Q: The target is an AraC family transcriptional regulator from Betaproteobacteria: MTLYSTFEAFKAAAEEEGFDEVLVREWGPLHETAEHEHPFDVRAQMVSGDFWLTLNGQTQHLKPGDTFRVPRHTRHSEKYGPAGATFWAARAN

The starting antibody Fv, numbered sequentially along each chain, is: VH: QVQLVETGGGLVQPGGSLRLSCEASEIDISKNRMTWVRQAPGKGLEWVSLIRLTRPNVLSDSLKGRFTVSRDNSKNTMNLEMNSLRAGDTAVYYCARPLSPGLIEGAVWGQGTTVTVSS VL: AIQLTQSPSSLSASVGDRVTITCQATHDIDNYLNWYQQKPGKAPKLLIYDANKLQTGVPSRFSGSGFGTTFTFTISSLQPEDIATYFCHQDYDLPRIFGPGTKVEIK

Predicted complex (target, then binder):
Amino acid sequence: MTLYSTFEAFKAAAEEEGFDEVLVREWGPLHETAEHEHPFDVRAQMVSGDFWLTLNGQTQHLKPGDTFRVPRHTRHSEKYGPAGATFWAARAN
Amino acid sequence: QVQLVETGGGLVQPGGSLRLSCEASEIDISKNRMTWVRQAPGKGLEWVSLIRLTRPNVLSDSLKGRFTVSRDNSKNTMNLEMNSLRAGDTAVYYCARPLSPGLIEGAVWGQGTTVTVSS
Amino acid sequence: AIQLTQSPSSLSASVGDRVTITCQATHDIDNYLNWYQQKPGKAPKLLIYDANKLQTGVPSRFSGSGFGTTFTFTISSLQPEDIATYFCHQDYDLPRIFGPGTKVEIK
Repeated sequence: MTLYSTFEAFKAAAEEEGFDEVLVREWGPLHETAEHEHPFDVRAQMVSGDFWLTLNGQTQHLKPGDTFRVPRHTRHSEKYGPAGATFWAARAN
Repeated sequence: QVQLVETGGGLVQPGGSLRLSCEASEIDISKNRMTWVRQAPGKGLEWVSLIRLTRPNVLSDSLKGRFTVSRDNSKNTMNLEMNSLRAGDTAVYYCARPLSPGLIEGAVWGQGTTVTVSS
Repeated sequence: AIQLTQSPSSLSASVGDRVTITCQATHDIDNYLNWYQQKPGKAPKLLIYDANKLQTGVPSRFSGSGFGTTFTFTISSLQPEDIATYFCHQDYDLPRIFGPGTKVEIK
């Protein structure tokens, strides 16, 4: 998977791949979520901070430059590090 | 400066048809998701439709079959075709570029065009 | 489909007062909740996005908070130019939905 150095490059590539919306997601220190799901697909690239994604019984520690996906209707939970995290996210609705 | 200008509003009889246009400047409609939102007199905001880049356009469930949304890239315009109009469609119709999250540009709205459906 | 409610439907307050408006969603919408200001005869203006982030150029007396189903919008010190109707809006799922609005007036 190609890593992008700018939001604009990430956005252009995601739109060419058919994603509807491209967002900057920012989360504060130590934010956590309960297990949940959403009705859209997500493909993302970590930009800063630390993010722990638990999905399908597995926890990934995601750092700047790592990529991840959350398919629609997939149960997952999230935990963010002491500095929070920022990632670029593409949504397919 | 990015601007959106709606045209085509007016007075129309129930059962009639009307076509609204949204002309954009300094924003390329072919590369942006665009939306129509309406507001009946004294009422709140009601989402009407979304034009997407590569996925099918979406209309509010209550308006499917009567309204169609499209874009004309050669004129840099978004259009709303309204058929089988009824009193409940009386509103100011706004076009907008949806929120551009985390970026300076934010949401951009036009000034609106008024549609009146009178018996 | 997701529904939004707002409380109160209207309020009157004095200049300098703290004003609080609540938006409730029927489904967990994460932080995909925005706040718009609309003055009479004008198009809506975005104030807050992603529940708590201030749009560029918006005065710092405006703020938002919330996650999941309950969201709060606050004006820390009401000014005369803040007379308007305020709408919450979700962009979590289709169709996009606006709340019914809260009319804010000065006593």

A: Every structure and binding outcome here is a computational prediction, not a measurement.

Q: The first candidate changes VH arginine 55 to tyrosine, VL tyrosine 92 to phenylalanine and VL arginine 96 to lysine. What happens?

A: The arginines form salt bridges with target Asp20 and Glu21, respectively, and the tyrosine hydrogen-bonds to target Glu37's backbone. Predicted binding is much weaker. No reliable pose emerges to show why.

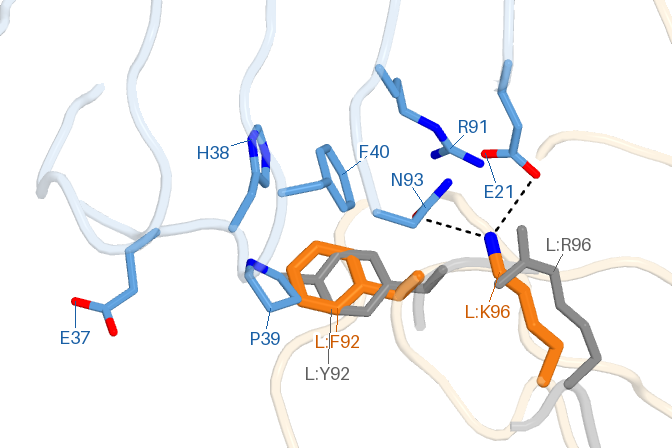
VL tyrosine 92 to phenylalanine and arginine 96 to lysine, old side chains gray and new orange, with target residues including Glu21 and Phe40 blue. The close-ups each come from a single predicted structure, whose polar contacts are dashed; the description keeps to bonds found in a majority of the models.

Q: What about VH arginine 52 to glycine, with VL tyrosine 92 and arginine 96 both to phenylalanine?

A: VH Arg52 pairs with target Asp20, while the VL residues hold target Glu37 and Glu21. This candidate is predicted to bind more weakly. VL Phe92 still rests against target His38, Pro39 and Phe40, but those polar links disappear, probably explaining the decline.

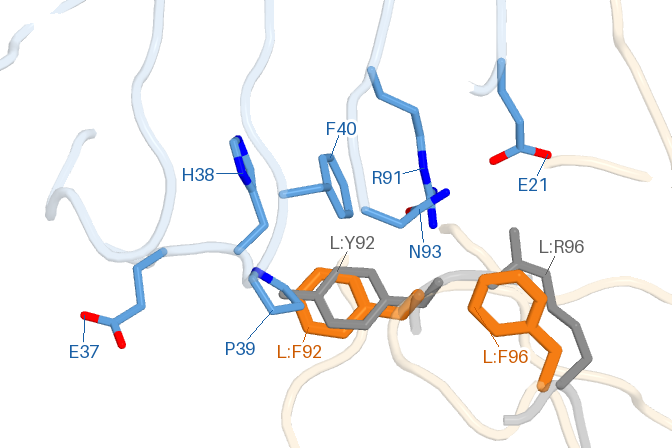
VL tyrosine 92 and arginine 96 to phenylalanine, near target Glu21 and Phe40.

Q: And VL tyrosine 32 to phenylalanine, aspartate 91 to glycine and arginine 96 to tyrosine?

A: VL Tyr32 hydrogen-bonds to target Arg25. Target Arg91 bonds to VL Asp91's backbone but lies near the similarly charged VL Arg96. Predicted binding is stronger, making this the current lead. VL Phe32 packs against target Leu23 and Arg25, the backbone bond survives, and VL Tyr96 hydrogen-bonds to target Glu21, Arg91 and Asn93. Reduced charge repulsion may contribute.

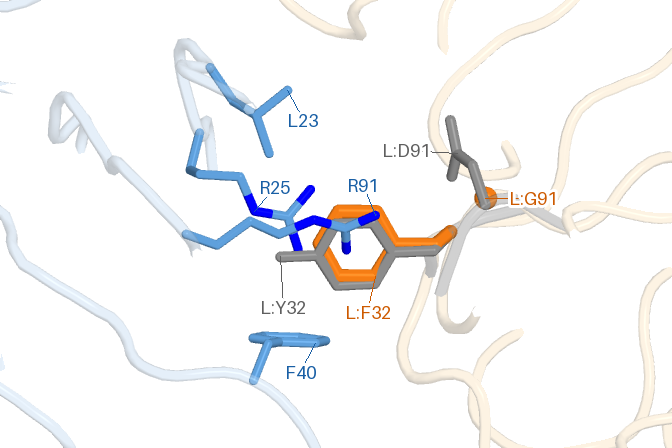
VL tyrosine 32 to phenylalanine and aspartate 91 to glycine, near target Arg25 and Arg91.

Q: How about VH arginine 55 to glycine, VL aspartate 50 to threonine and VL tyrosine 96 to isoleucine?

A: The originals contact target Asp20, Arg25 and Glu21, respectively. Predicted binding is far weaker, with no dependable pose. Removing polar partners from both chains is a plausible cause.

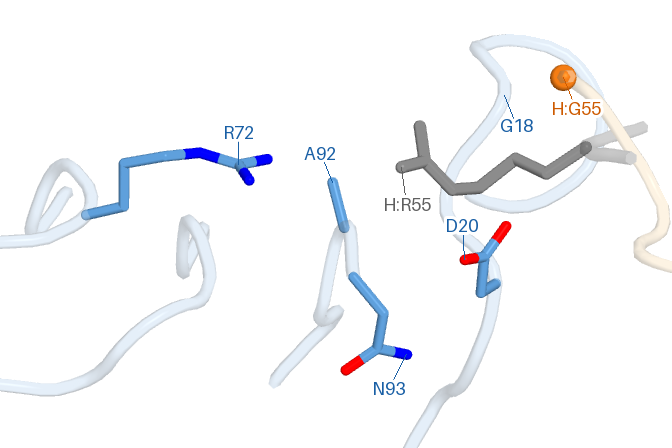
VH arginine 55 to glycine, near target Asp20 and Asn93.

Q: What follows from VH threonine 54 to valine, leucine 99 to glutamine and proline 101 to serine?

A: The threonine grazes target Glu15 and Gly18, the proline grazes target Leu23 and Val24, and the leucine has no lasting contact. This candidate is predicted to bind more tightly and becomes the current lead. VH Val54 meets target Gly18, and VH Ser101 hydrogen-bonds to target Val24's backbone, which proline's side chain cannot do. These gains may outweigh VL Tyr96's lost bonds to target Glu21 and Arg91.

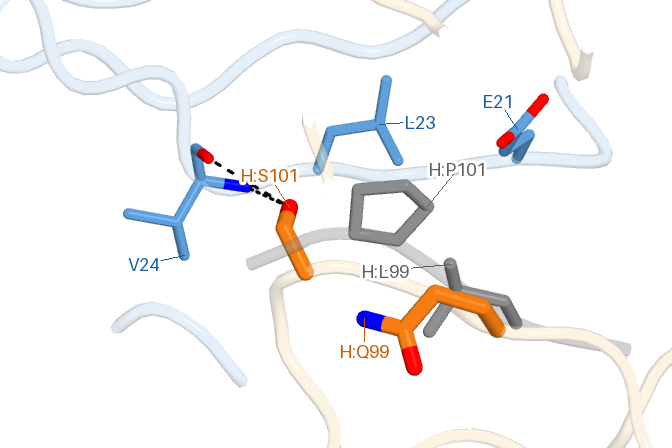
VH proline 101 to serine and leucine 99 to glutamine, with target Val24.

Q: And VH lysine 31 to tyrosine, VH arginine 55 to leucine and VL phenylalanine 32 to threonine?

A: The lysine brushes target Lys11, the arginine contacts target Asp20 and Asn93, and the phenylalanine nestles among target Leu23, Arg25, Phe40 and Arg91. Predicted binding is much weaker. The pose is uncertain, but losing the arginine or the ring could be responsible.

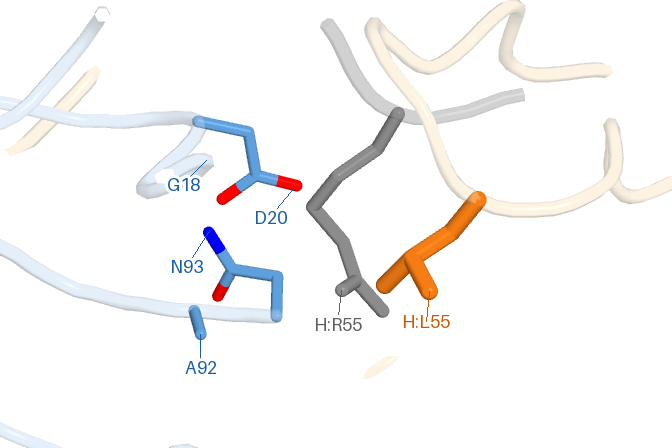
VH arginine 55 to leucine, near target Asp20 and Asn93.

Q: What about VL aspartates 28 and 30 to glycine, plus aspartate 50 to glutamine?

A: VL Asp30 and Asp50 both form salt bridges with target Arg25; VL Asp28 has no regular partner. The candidate is predicted to bind far more weakly. VL Gln50 reaches target Val24's backbone, apparently a poor substitute for charge pairing.

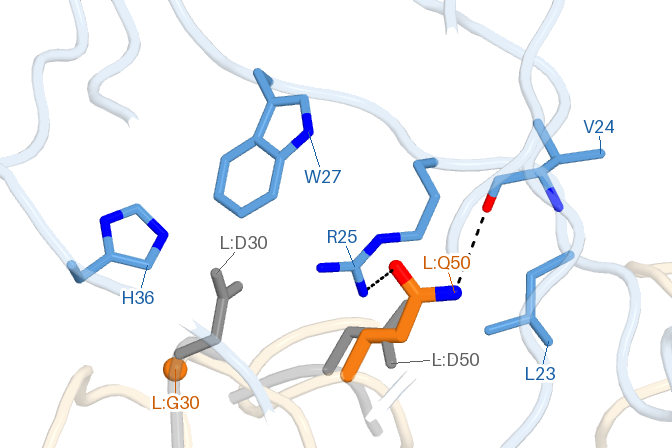
VL aspartate 50 to glutamine and aspartate 30 to glycine, near target Val24 and Arg25.

Q: And VH arginine 33 to asparagine, arginine 52 to histidine and arginine 55 to leucine?

A: These arginines face target Asp20 and Glu21. Predicted binding is much weaker, without a trustworthy pose. That acidic patch probably needs positive charge opposite it.

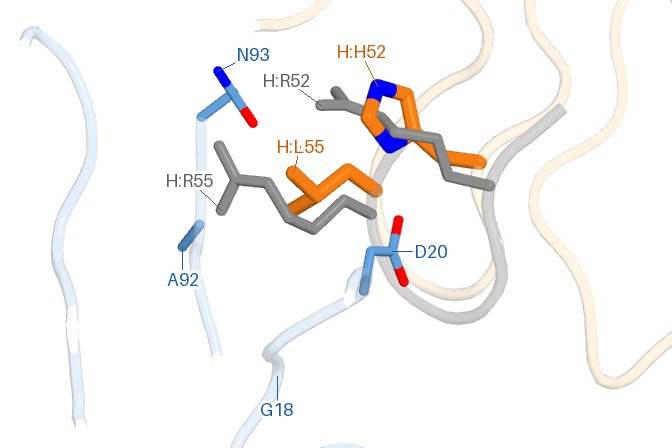
VH arginine 55 to leucine and arginine 52 to histidine, overlaid on the earlier pose near target Asp20.

Q: How do VH arginine 33 to histidine, VL phenylalanine 32 to leucine and VL lysine 53 to aspartate fare?

A: The originals touch target Glu21, the Arg25 patch and Glu26, respectively. Predicted binding is far weaker. No clear pose forms; a lost salt bridge, poorer packing or repulsion between acids might each contribute.

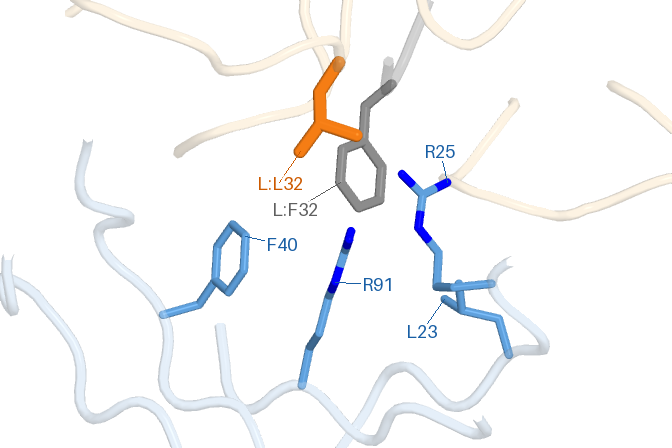
VL phenylalanine 32 to leucine, near target Arg25 and Phe40.

Q: What about VH leucine 53 to valine, VH glycine 102 to serine and VL tyrosine 96 to phenylalanine?

A: The leucine rests on target Glu15, the glycine skims target Phe7 and Val24, and the tyrosine bonds to target Asn93. Predicted binding is about unchanged, so the current lead stays. VH Ser102 packs against target Phe7 and bonds to target Val22's backbone, perhaps offsetting losses that include the tyrosine's bond.

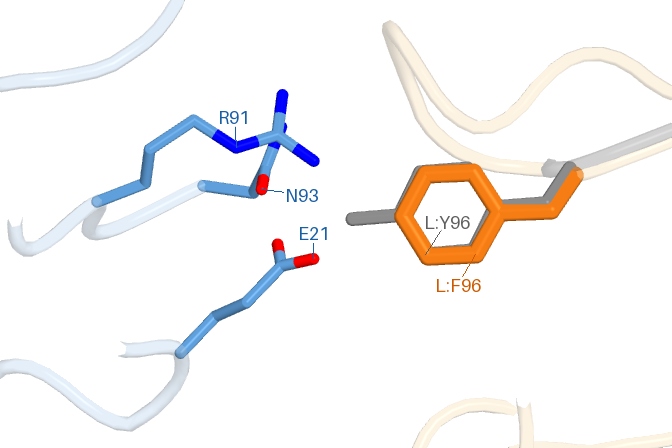
VL tyrosine 96 to phenylalanine, near target Arg91 and Asn93.

Q: And VH glycine 102 to isoleucine, with VL asparagine 31 and phenylalanine 32 both to serine?

A: The glycine makes only glancing contact, the asparagine touches target Arg25 and Trp27, and the ring lies against target Arg25 and its neighbors. This candidate is predicted to bind much more weakly. VH Ile102 gains packing and VL Ser31 keeps a bond to target Arg25, but VL Ser32 only brushes target Arg91, suggesting that the lost bulk matters.

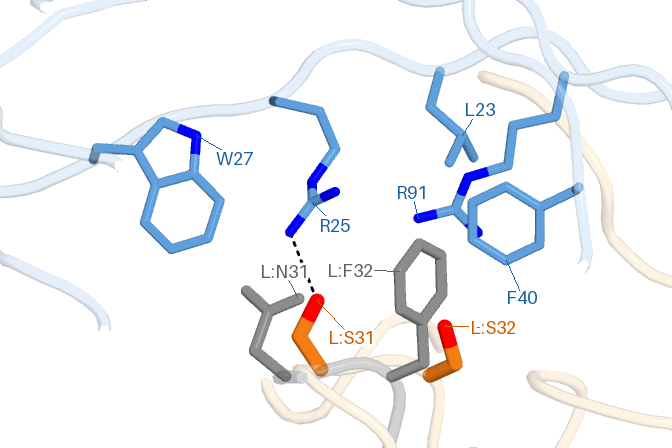
VL phenylalanine 32 and asparagine 31 to serine, near target Arg25 and Trp27.

Q: What of VH leucine 53 to histidine, VL asparagine 31 to tyrosine and VL phenylalanine 32 to asparagine?

A: Their packing partners include target Glu15, Trp27 and Phe40, respectively. Predicted binding is weaker. Both new VL residues hydrogen-bond to target Arg25, but seemingly cannot make up for losing VL Phe32's packing and VL Asp50's salt bridge.

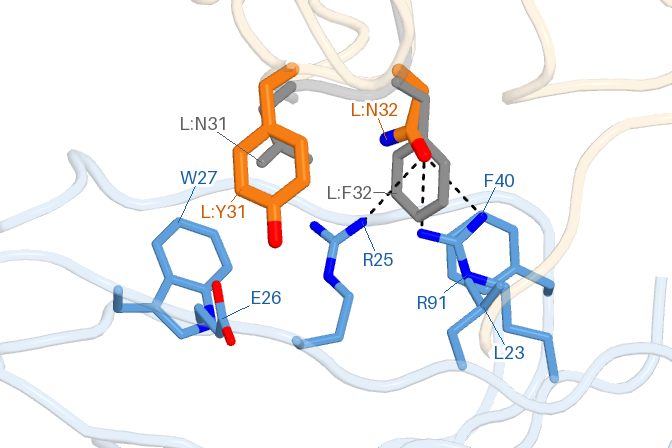
VL phenylalanine 32 to asparagine and asparagine 31 to tyrosine, near target Arg25 and Trp27.

Q: And VH arginine 33 to tyrosine, with valine 54 and arginine 55 both to histidine?

A: These contact target Glu21, Gly18 and Asp20, respectively. The candidate is predicted to bind more weakly. Each replacement makes a hydrogen bond, but the salt bridges from VH Arg33 and Arg52 vanish, again suggesting that charge matters here.

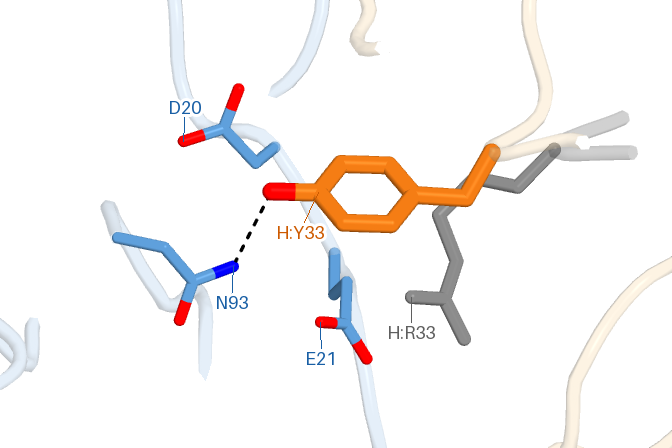
VH arginine 33 to tyrosine, near target Asp20 and Glu21.

Q: How about VL tyrosine 92 to methionine, aspartate 93 to serine and tyrosine 96 to asparagine?

A: The first lies along target Glu37 through Phe40, the second touches target Pro39, and the third bonds to target Asn93. Predicted binding is similar, and the current lead stays. VL Met92 preserves the packing and a backbone bond to target Arg91, which may suffice although VL Asn96 disengages.

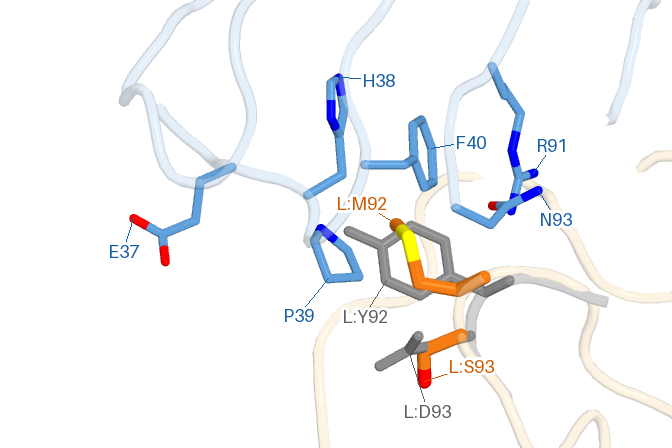
VL tyrosine 92 to methionine and aspartate 93 to serine, near target Pro39 and Phe40.

Q: And VH lysine 31 to tryptophan, serine 101 to methionine and glycine 102 to valine?

A: The serine bonds to target Val24's backbone; the others touch the target lightly. Predicted binding is far weaker. The larger residues pack against target Glu15, Val24 and Phe7. Losing the serine's bond may hurt, but the contacts do not fully explain so large a drop.

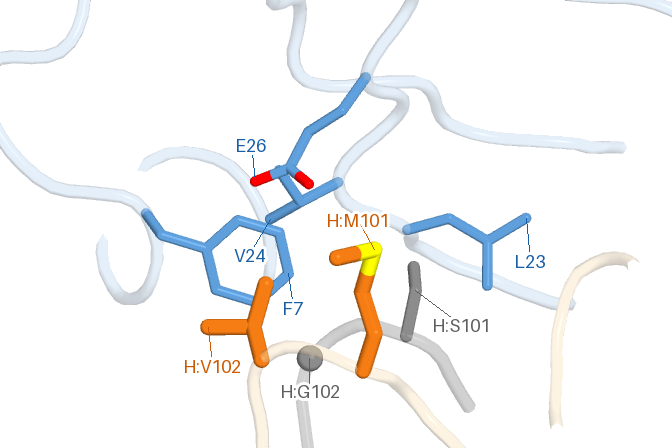
VH serine 101 to methionine and glycine 102 to valine, near target Phe7 and Val24.

Q: What about VH leucine 53 to threonine, valine 54 to proline and glutamate 105 to aspartate?

A: The leucine meets target Glu15, the valine meets target Gly18, and the glutamate lacks a stable contact. Predicted binding is stronger, giving a new current lead. VH Pro54 spans target Glu15, Gly18, Phe19 and Asp20, and VH Arg33 gains a salt bridge to target Asp20. Proline may settle the loop favorably, though its effect is not isolated.

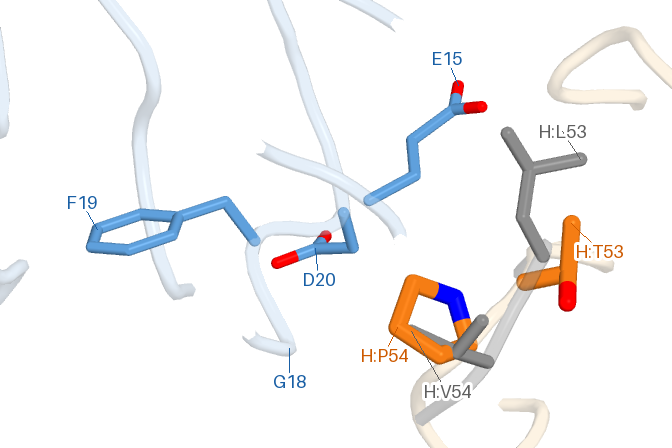
VH valine 54 to proline and leucine 53 to threonine, near target Glu15 and Asp20.

Q: Which design is best overall?

A: That last candidate, predicted to bind far more tightly than the start. It carries VH Thr53, Pro54, Gln99, Ser101 and Asp105, with VL Phe32, Gly91 and Tyr96: VH: QVQLVETGGGLVQPGGSLRLSCEASEIDISKNRMTWVRQAPGKGLEWVSLIRTPRPNVLSDSLKGRFTVSRDNSKNTMNLEMNSLRAGDTAVYYCARPQSSGLIDGAVWGQGTTVTVSS VL: AIQLTQSPSSLSASVGDRVTITCQATHDIDNFLNWYQQKPGKAPKLLIYDANKLQTGVPSRFSGSGFGTTFTFTISSLQPEDIATYFCHQGYDLPYIFGPGTKVEIK

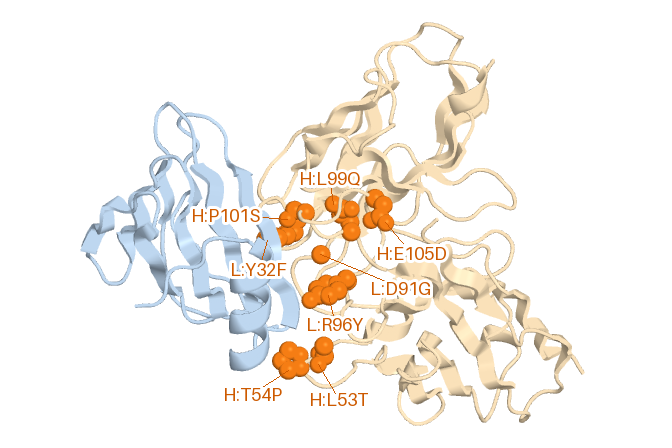
The final complex, target pale blue and binder pale orange, with side chains that differ from the start as orange spheres.

Q: What does this target want from a binder?

A: The predictions favor complementary charges: VH arginines 33, 52 and 55 facing target Asp20 and Glu21, and VL aspartates 30 and 50 around target Arg25. They also favor an aromatic ring at VL 32, a sizable side chain at VL 92 against target His38 through Phe40, compact packing at VH 54 and a small hydrogen-bonding residue at VH 101. VL 96 appears to tolerate several neutral residues.

Because the mutations come in groups, these preferences are inferences. The predictions argue against neutralizing the paired charges, shrinking VL Phe32 or adding hydrophobic bulk at VH 101 and 102.